# An antibody Fv against a DUF4314 domain-containing protein

An arginine on one of the target's strands was the most distinctive residue of this site, held by hydrogen bonds from both antibody chains. The target was a DUF4314 domain-containing protein from a Deltaproteobacteria bacterium. All structures and outcomes here were computed predictions, untested by experiment.

Target sequence: MIDVSLKGVRCRAAQEIPDIDGTIGAATEGTIAYELEGEGGQLVNVCWDDGTRSLVSSEEIVITDAVTWQ

Starting Fv: VH: QVQLVESGGGLVKPGGSLRLSCAASGFTFSDYNMTWIRQAPGQGLEWVSYIVGKEGKTYYADSVKGRFTISRDNAKNSLFLQMNSLRVEDTAVYYCARADVAGSLDVWGQGTTVTVSS VL: DIQMTQSPSSLSASVGDRVTITCRASQSIRYDLNWYQQKPGKAPKLLIYAASNLESGVPSRFSGSGSGTDFTLTISSLQPEDFATYYCQQQDSSARFTFGQGTRLEIK

Numbering is sequential along each chain. At the start, that arginine, target Arg53, was bonded to heavy-chain Val101 and light-chain Gln91 and Ser93. CDR-H2 covered target Asp49 and Asp50, CDR-H3 met target Lys7, and CDR-L1 lay against target Ile2, Tyr34 and Leu55. Each round mutated the incumbent, the best design so far, and was judged against it.

## Round 1

With light-chain Asp32 to Ile, the Fv ended up with far worse predicted binding. The CDR-L1 aspartate had hydrogen-bonded to target Tyr34, which an isoleucine side chain cannot do. That loss was a plausible cause, although the variant could not be placed reliably enough to read its contacts. The aspartate stayed.

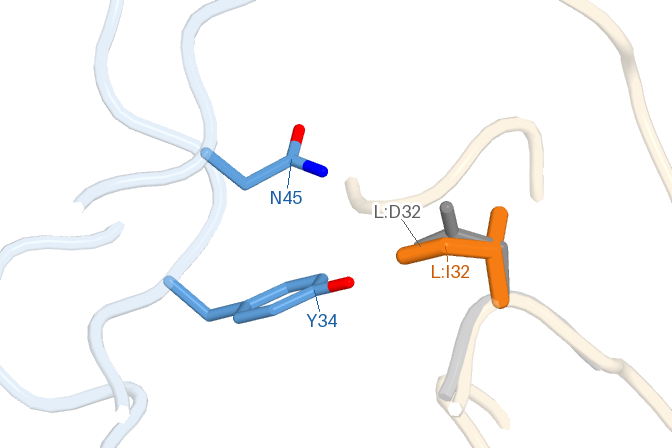
Light-chain Asp32 to Ile, laid onto the earlier pose beside target Tyr34 and Asn45, with the old side chain gray, the new one orange and target residues blue. The close-ups each come from a single predicted structure, whose polar contacts are dashed; the text goes by what most predictions agree on, which may be fewer bonds.

## Round 2

Heavy-chain Tyr59 to Arg was predicted to be affinity-neutral. In CDR-H2, the tyrosine had hydrogen-bonded to the backbone of target Asp50, whereas arginine only grazed target Asp50 and Thr52. Heavy-chain Lys57 settled against target Asp50 and light-chain Tyr49 against target Lys7, perhaps compensating, while light-chain Ser93 lost its bond to target Asp21. The mutation was not kept.

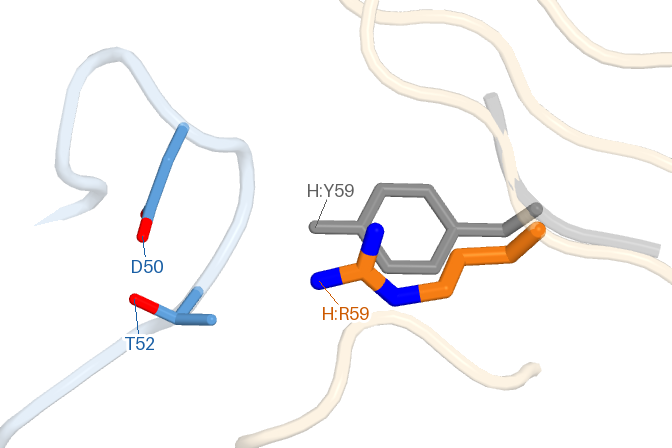
Heavy-chain Tyr59 to Arg, with target Asp50 and Thr52.

## Round 3

Heavy-chain Tyr59 to Leu, together with heavy-chain Asp100 to Gly, sent predicted binding steeply downward. The pair removed both the hydroxyl that bonded to target Asp50 and the CDR-H3 carboxylate that formed a salt bridge with target Lys7, and no trustworthy pose emerged. Since Tyr59 had just proved replaceable, the salt bridge was the likelier loss, but neither mutation was tested alone. Both were dropped.

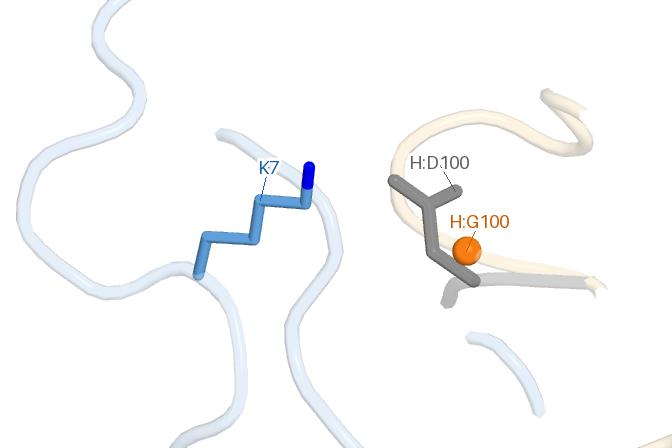
Heavy-chain Asp100 to Gly, laid onto the earlier pose beside target Lys7.

## Round 4

What heavy-chain Lys54 to Arg did was leave predicted binding about where it was. This CDR-H2 residue still rested on target Asp49 and now also reached target Arg10. The added contact brought positive charges close together, which may have cancelled any benefit. The incumbent kept its lysine.

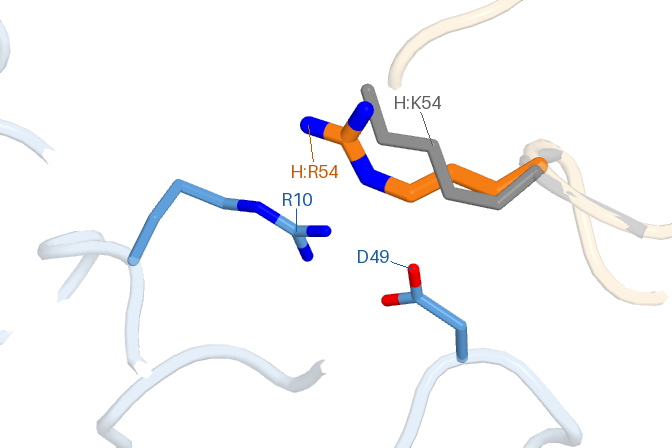
Heavy-chain Lys54 to Arg, with target Arg10 and Asp49.

## Round 5

Light-chain Ala50 to Val seemed to help modelled binding. Alanine in CDR-L2 had scarcely reached target Ile2, while valine fitted against both Ile2 and Tyr34 of the target. Covering that hydrophobic surface presumably outweighed the loss of the hydrogen bond between light-chain Gln91 and target Arg53. This variant became the incumbent.

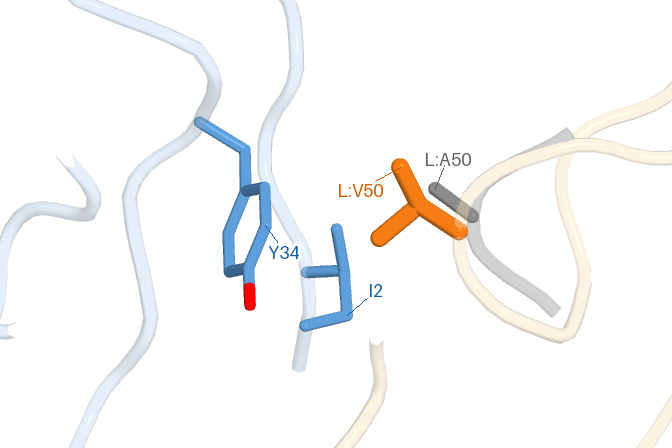
Light-chain Ala50 to Val, with target Ile2 and Tyr34.

## Round 6

Relative to the incumbent, light-chain Asn53 to Gln was predicted to favor complex formation. The asparagine, also in CDR-L2, had only brushed target Ile2 and Val4. Glutamine made proper contact with Val4, probably because its extra methylene added reach while keeping a polar tip. It was carried forward alongside light-chain Val50.

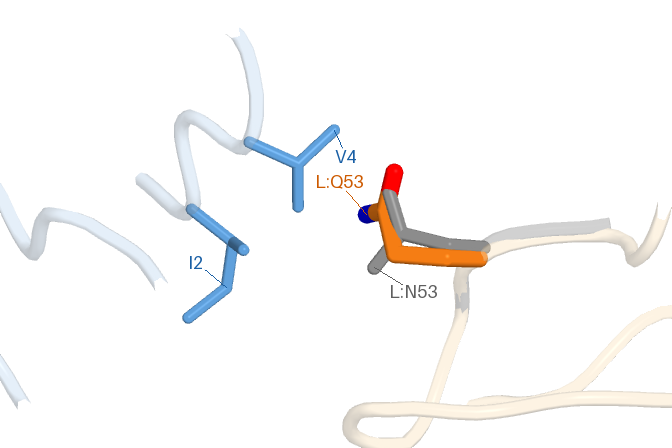
Light-chain Asn53 to Gln, with target Ile2 and Val4.

## Round 7

As for light-chain Gln53 to Trp, the Fv ended up binding worse in the prediction. The indole lay against target Ile2 as well as Val4, so lost contact did not explain the result. The ring may have been too bulky or rigid for this spot. Glutamine was retained.

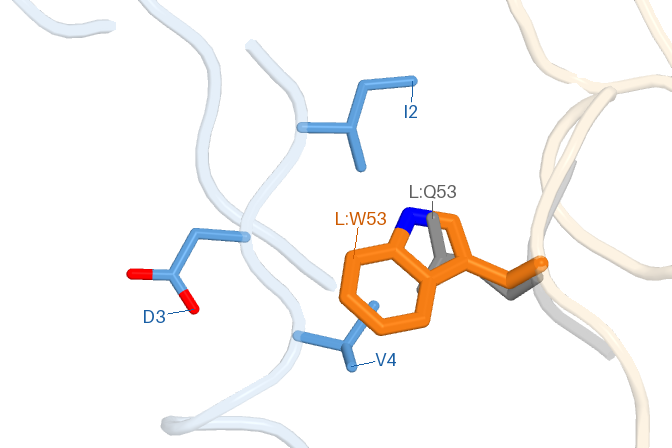
Light-chain Gln53 to Trp, with target Ile2, Asp3 and Val4.

## Round 8

Light-chain Asp32 to Glu with light-chain Tyr49 to Leu was computed to be affinity-reducing. Glutamate preserved the hydrogen bond and packing with target Tyr34 and added a bond to target Asn45. The framework tyrosine had skimmed target Val4 and Lys7, and leucine skimmed only Lys7. These contacts gave no clear reason for the decline, and neither mutation was kept.

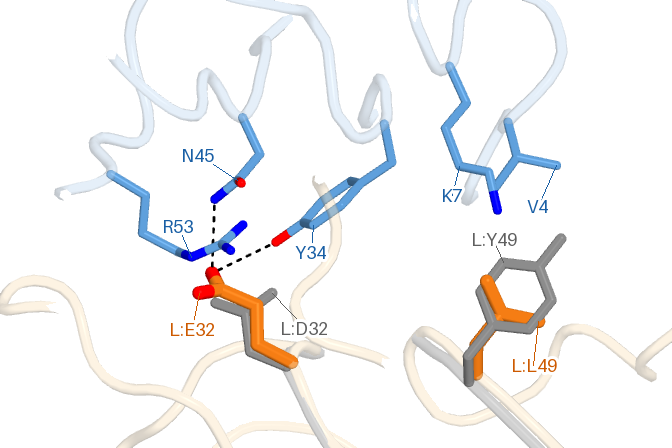
Light-chain Asp32 to Glu and Tyr49 to Leu, with target Val4, Lys7, Tyr34, Asn45 and Arg53.

## Round 9

For heavy-chain Tyr50 to Trp with light-chain Tyr49 to Ser, the direction of predicted binding was downward. Tryptophan firmed up a marginal CDR-H2 contact with target Gly51, and light-chain Gln91 gained a backbone hydrogen bond to target Arg53. Serine, however, gave up the tyrosine's light touch on target Val4 and Lys7. Either mutation could have been responsible, and the incumbent stood.

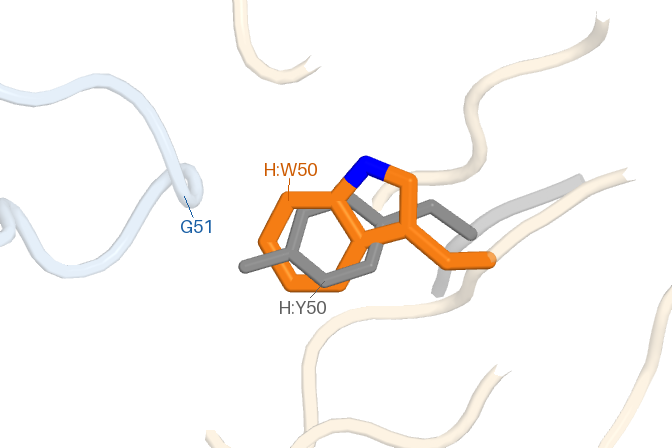
Heavy-chain Tyr50 to Trp, with target Gly51.

## Round 10

What light-chain Asp32 to Phe did was sharply reduce predicted binding. The ring contacted target Tyr34, Asn45 and Arg53 but could not hydrogen-bond to Tyr34. Taken with the isoleucine result, this suggested that the target needed a polar partner here and that hydrophobic bulk was no substitute. The aspartate again stayed.

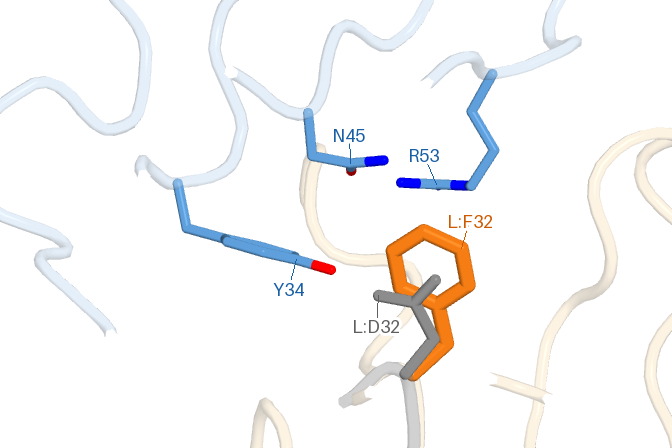
Light-chain Asp32 to Phe, with target Tyr34, Asn45 and Arg53.

## Round 11

Heavy-chain Glu55 to Lys with heavy-chain Gly103 to Glu seemed to hurt modelled binding badly. On charge alone both looked sensible, placing lysine near aspartates and glutamate near an arginine. Yet the CDR-H2 lysine lost target Asp50, keeping only Asp49. The CDR-H3 glutamate pressed on target Arg53, which glycine had hardly touched, and heavy-chain Val101 lost its backbone hydrogen bond to that arginine. Crowding may have shifted the loop, but the mutations were not separated, and both were discarded.

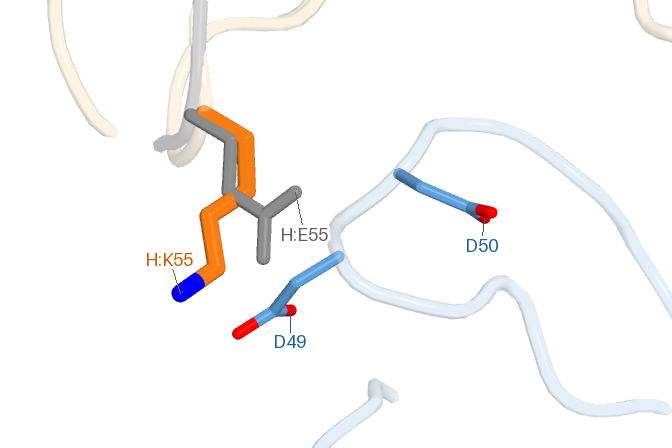
Heavy-chain Glu55 to Lys, with target Asp49 and Asp50.

## Round 12

Compared with the incumbent, light-chain Tyr49 to Ile with light-chain Asp92 to Leu was predicted to disfavor complex formation. Isoleucine kept a faint contact with target Lys7 but none with Val4. In CDR-L3, leucine stayed at the fringe of target Arg53, as aspartate had, while neighboring Ser93 lost its bond to target Asp21. The pair was rejected. Every replacement of light-chain Tyr49 had now fared worse, though always alongside another mutation.

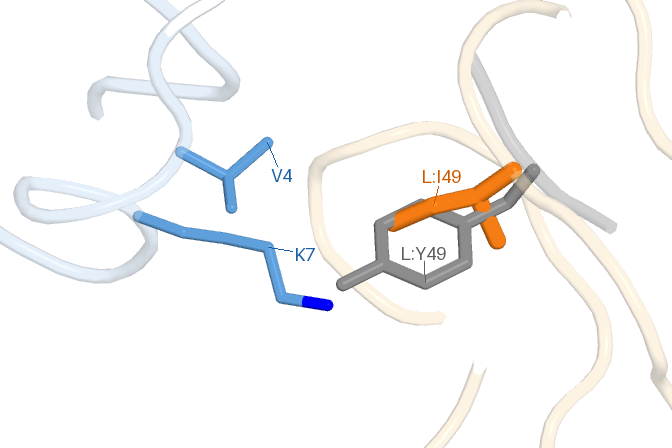
Light-chain Tyr49 to Ile, with target Val4 and Lys7.

## Round 13

With heavy-chain Val52 to Thr and heavy-chain Lys54 to Arg, the Fv ended up with better predicted binding. Threonine, similar in shape to valine, kept the CDR-H2 contact with target Asp50 and added a hydrogen bond to the backbone of target Asp49. Arginine stayed on Asp49 and again leaned on target Arg10, while heavy-chain Glu55 came near the like charge of target Asp49. Because the arginine alone had been neutral, threonine probably drove the gain, although that comparison came from an earlier background. Both entered the incumbent.

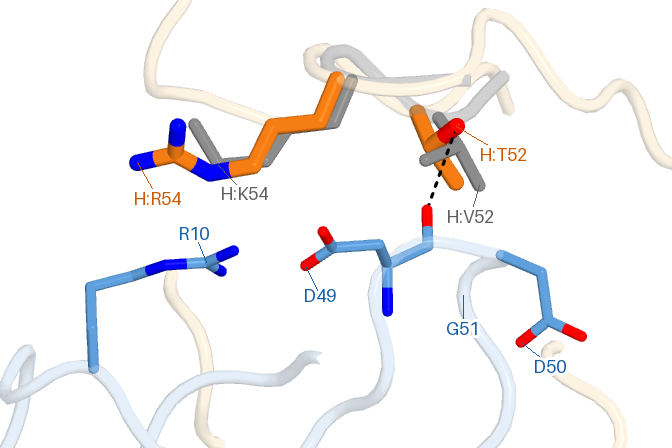
Heavy-chain Val52 to Thr and Lys54 to Arg, with target Arg10, Asp49, Asp50 and Gly51.

## Round 14

Light-chain Glu55 to Ala came out as affinity-neutral in the prediction. Neither side chain made a lasting contact with the target from this CDR-L2 position, which was probably why removing the charge mattered little. The incumbent was unchanged.

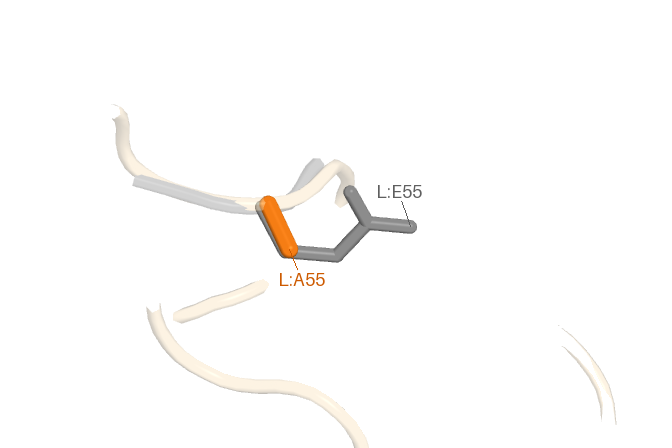
Light-chain Glu55 to Ala, with no target residue near enough to be drawn.

## Round 15

Heavy-chain Thr52 to Val with light-chain Tyr31 to Thr moved predicted binding downward. The reversion removed the bond to the backbone of target Asp49. In CDR-L1, threonine kept target Ile2 and gained a hydrogen bond to target Tyr34, but lost target Leu36. Elsewhere, heavy-chain Lys57 left target Asp50, heavy-chain Glu55 eased away from the charge of target Asp49, and light-chain Ser94 bonded to target Asp21. The result fitted a useful role for heavy-chain Thr52 without isolating it, and neither mutation was kept.

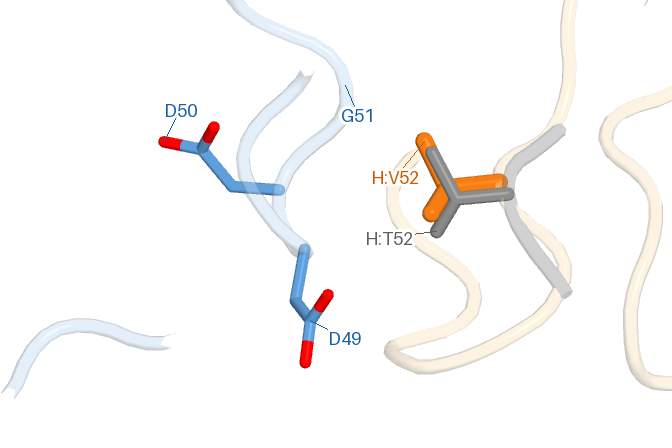
Heavy-chain Thr52 to Val, with target Asp49, Asp50 and Gly51.

## Round 16

Light-chain Tyr31 to Phe basically left computed binding as it was. Phenylalanine covered target Ile2 and Leu36 just as tyrosine had, suggesting that the ring did the work and the hydroxyl was dispensable. The incumbent kept its tyrosine.

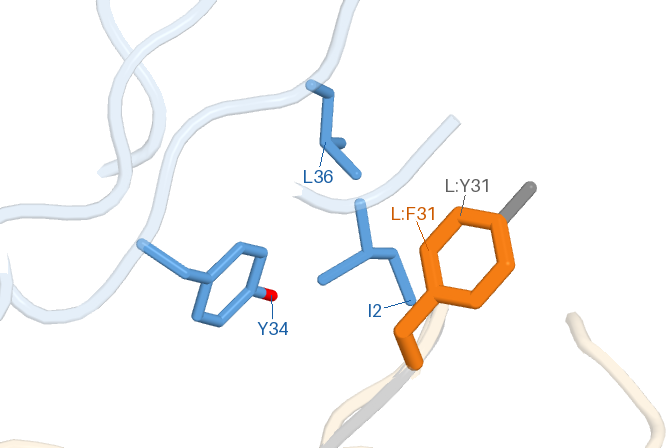
Light-chain Tyr31 to Phe, with target Ile2, Tyr34 and Leu36.

## Round 17

Heavy-chain Asp31 to Leu with light-chain Ser93 to Phe seemed neutral for modelled binding. The CDR-H1 position only grazed target Trp69 with either side chain. Phenylalanine gave up the serine's hydrogen bond to target Asp21 but kept both the packing and the backbone-to-backbone bond with target Arg53. That main-chain pairing may explain the tolerance. Neither mutation was adopted.

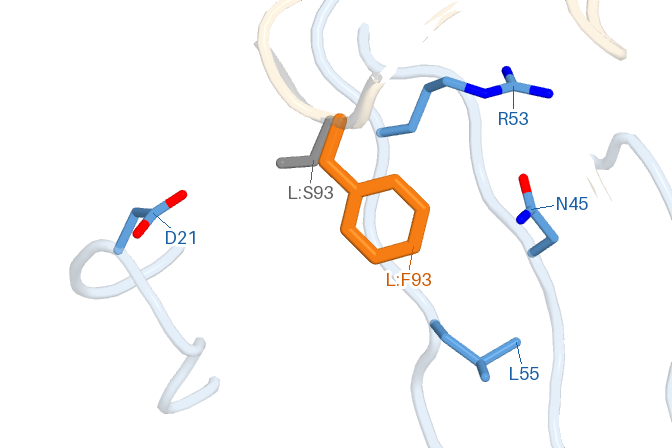
Light-chain Ser93 to Phe, with target Asp21, Asn45, Arg53 and Leu55.

## The final design and what the target wants

The best design came from round 13 and was predicted to bind far better than the start. It carried light-chain Ala50 to Val and Asn53 to Gln, plus heavy-chain Val52 to Thr and Lys54 to Arg, and its interface was modelled with confidence.

Final Fv: VH: QVQLVESGGGLVKPGGSLRLSCAASGFTFSDYNMTWIRQAPGQGLEWVSYITGREGKTYYADSVKGRFTISRDNAKNSLFLQMNSLRVEDTAVYYCARADVAGSLDVWGQGTTVTVSS VL: DIQMTQSPSSLSASVGDRVTITCRASQSIRYDLNWYQQKPGKAPKLLIYVASQLESGVPSRFSGSGSGTDFTLTISSLQPEDFATYYCQQQDSSARFTFGQGTRLEIK

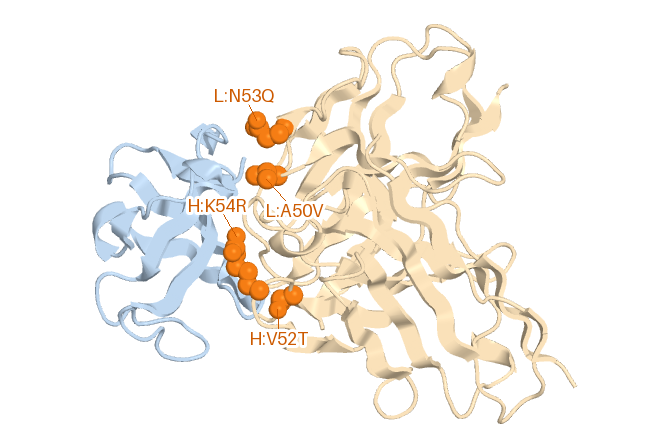
The whole final complex, with the target pale blue, the Fv pale orange and the side chains that differ from the start as orange spheres.

The predictions favored keeping the polar anchors. The clearest was light-chain Asp32, a short hydrogen-bonding partner for target Tyr34. Less directly, they supported an acid at heavy-chain 100 facing target Lys7, and the backbone bonds from heavy-chain Val101 and light-chain Ser93 to target Arg53.

Around those anchors, they favored modest refinements: a small branched hydrophobe at light-chain 50 against target Ile2 and Tyr34, glutamine at light-chain 53 against target Val4, and probably a small hydroxyl-bearing residue at heavy-chain 52 for the backbone of target Asp49. At light-chain 31, either tyrosine or phenylalanine suited target Ile2 and Leu36.

They disfavored hydrophobic residues at light-chain 32 and tryptophan at light-chain 53. On the weaker evidence of paired mutations, they also argued against replacing light-chain Tyr49, or combining lysine at heavy-chain 55 with glutamate at heavy-chain 103, however well those charges appeared to match the target.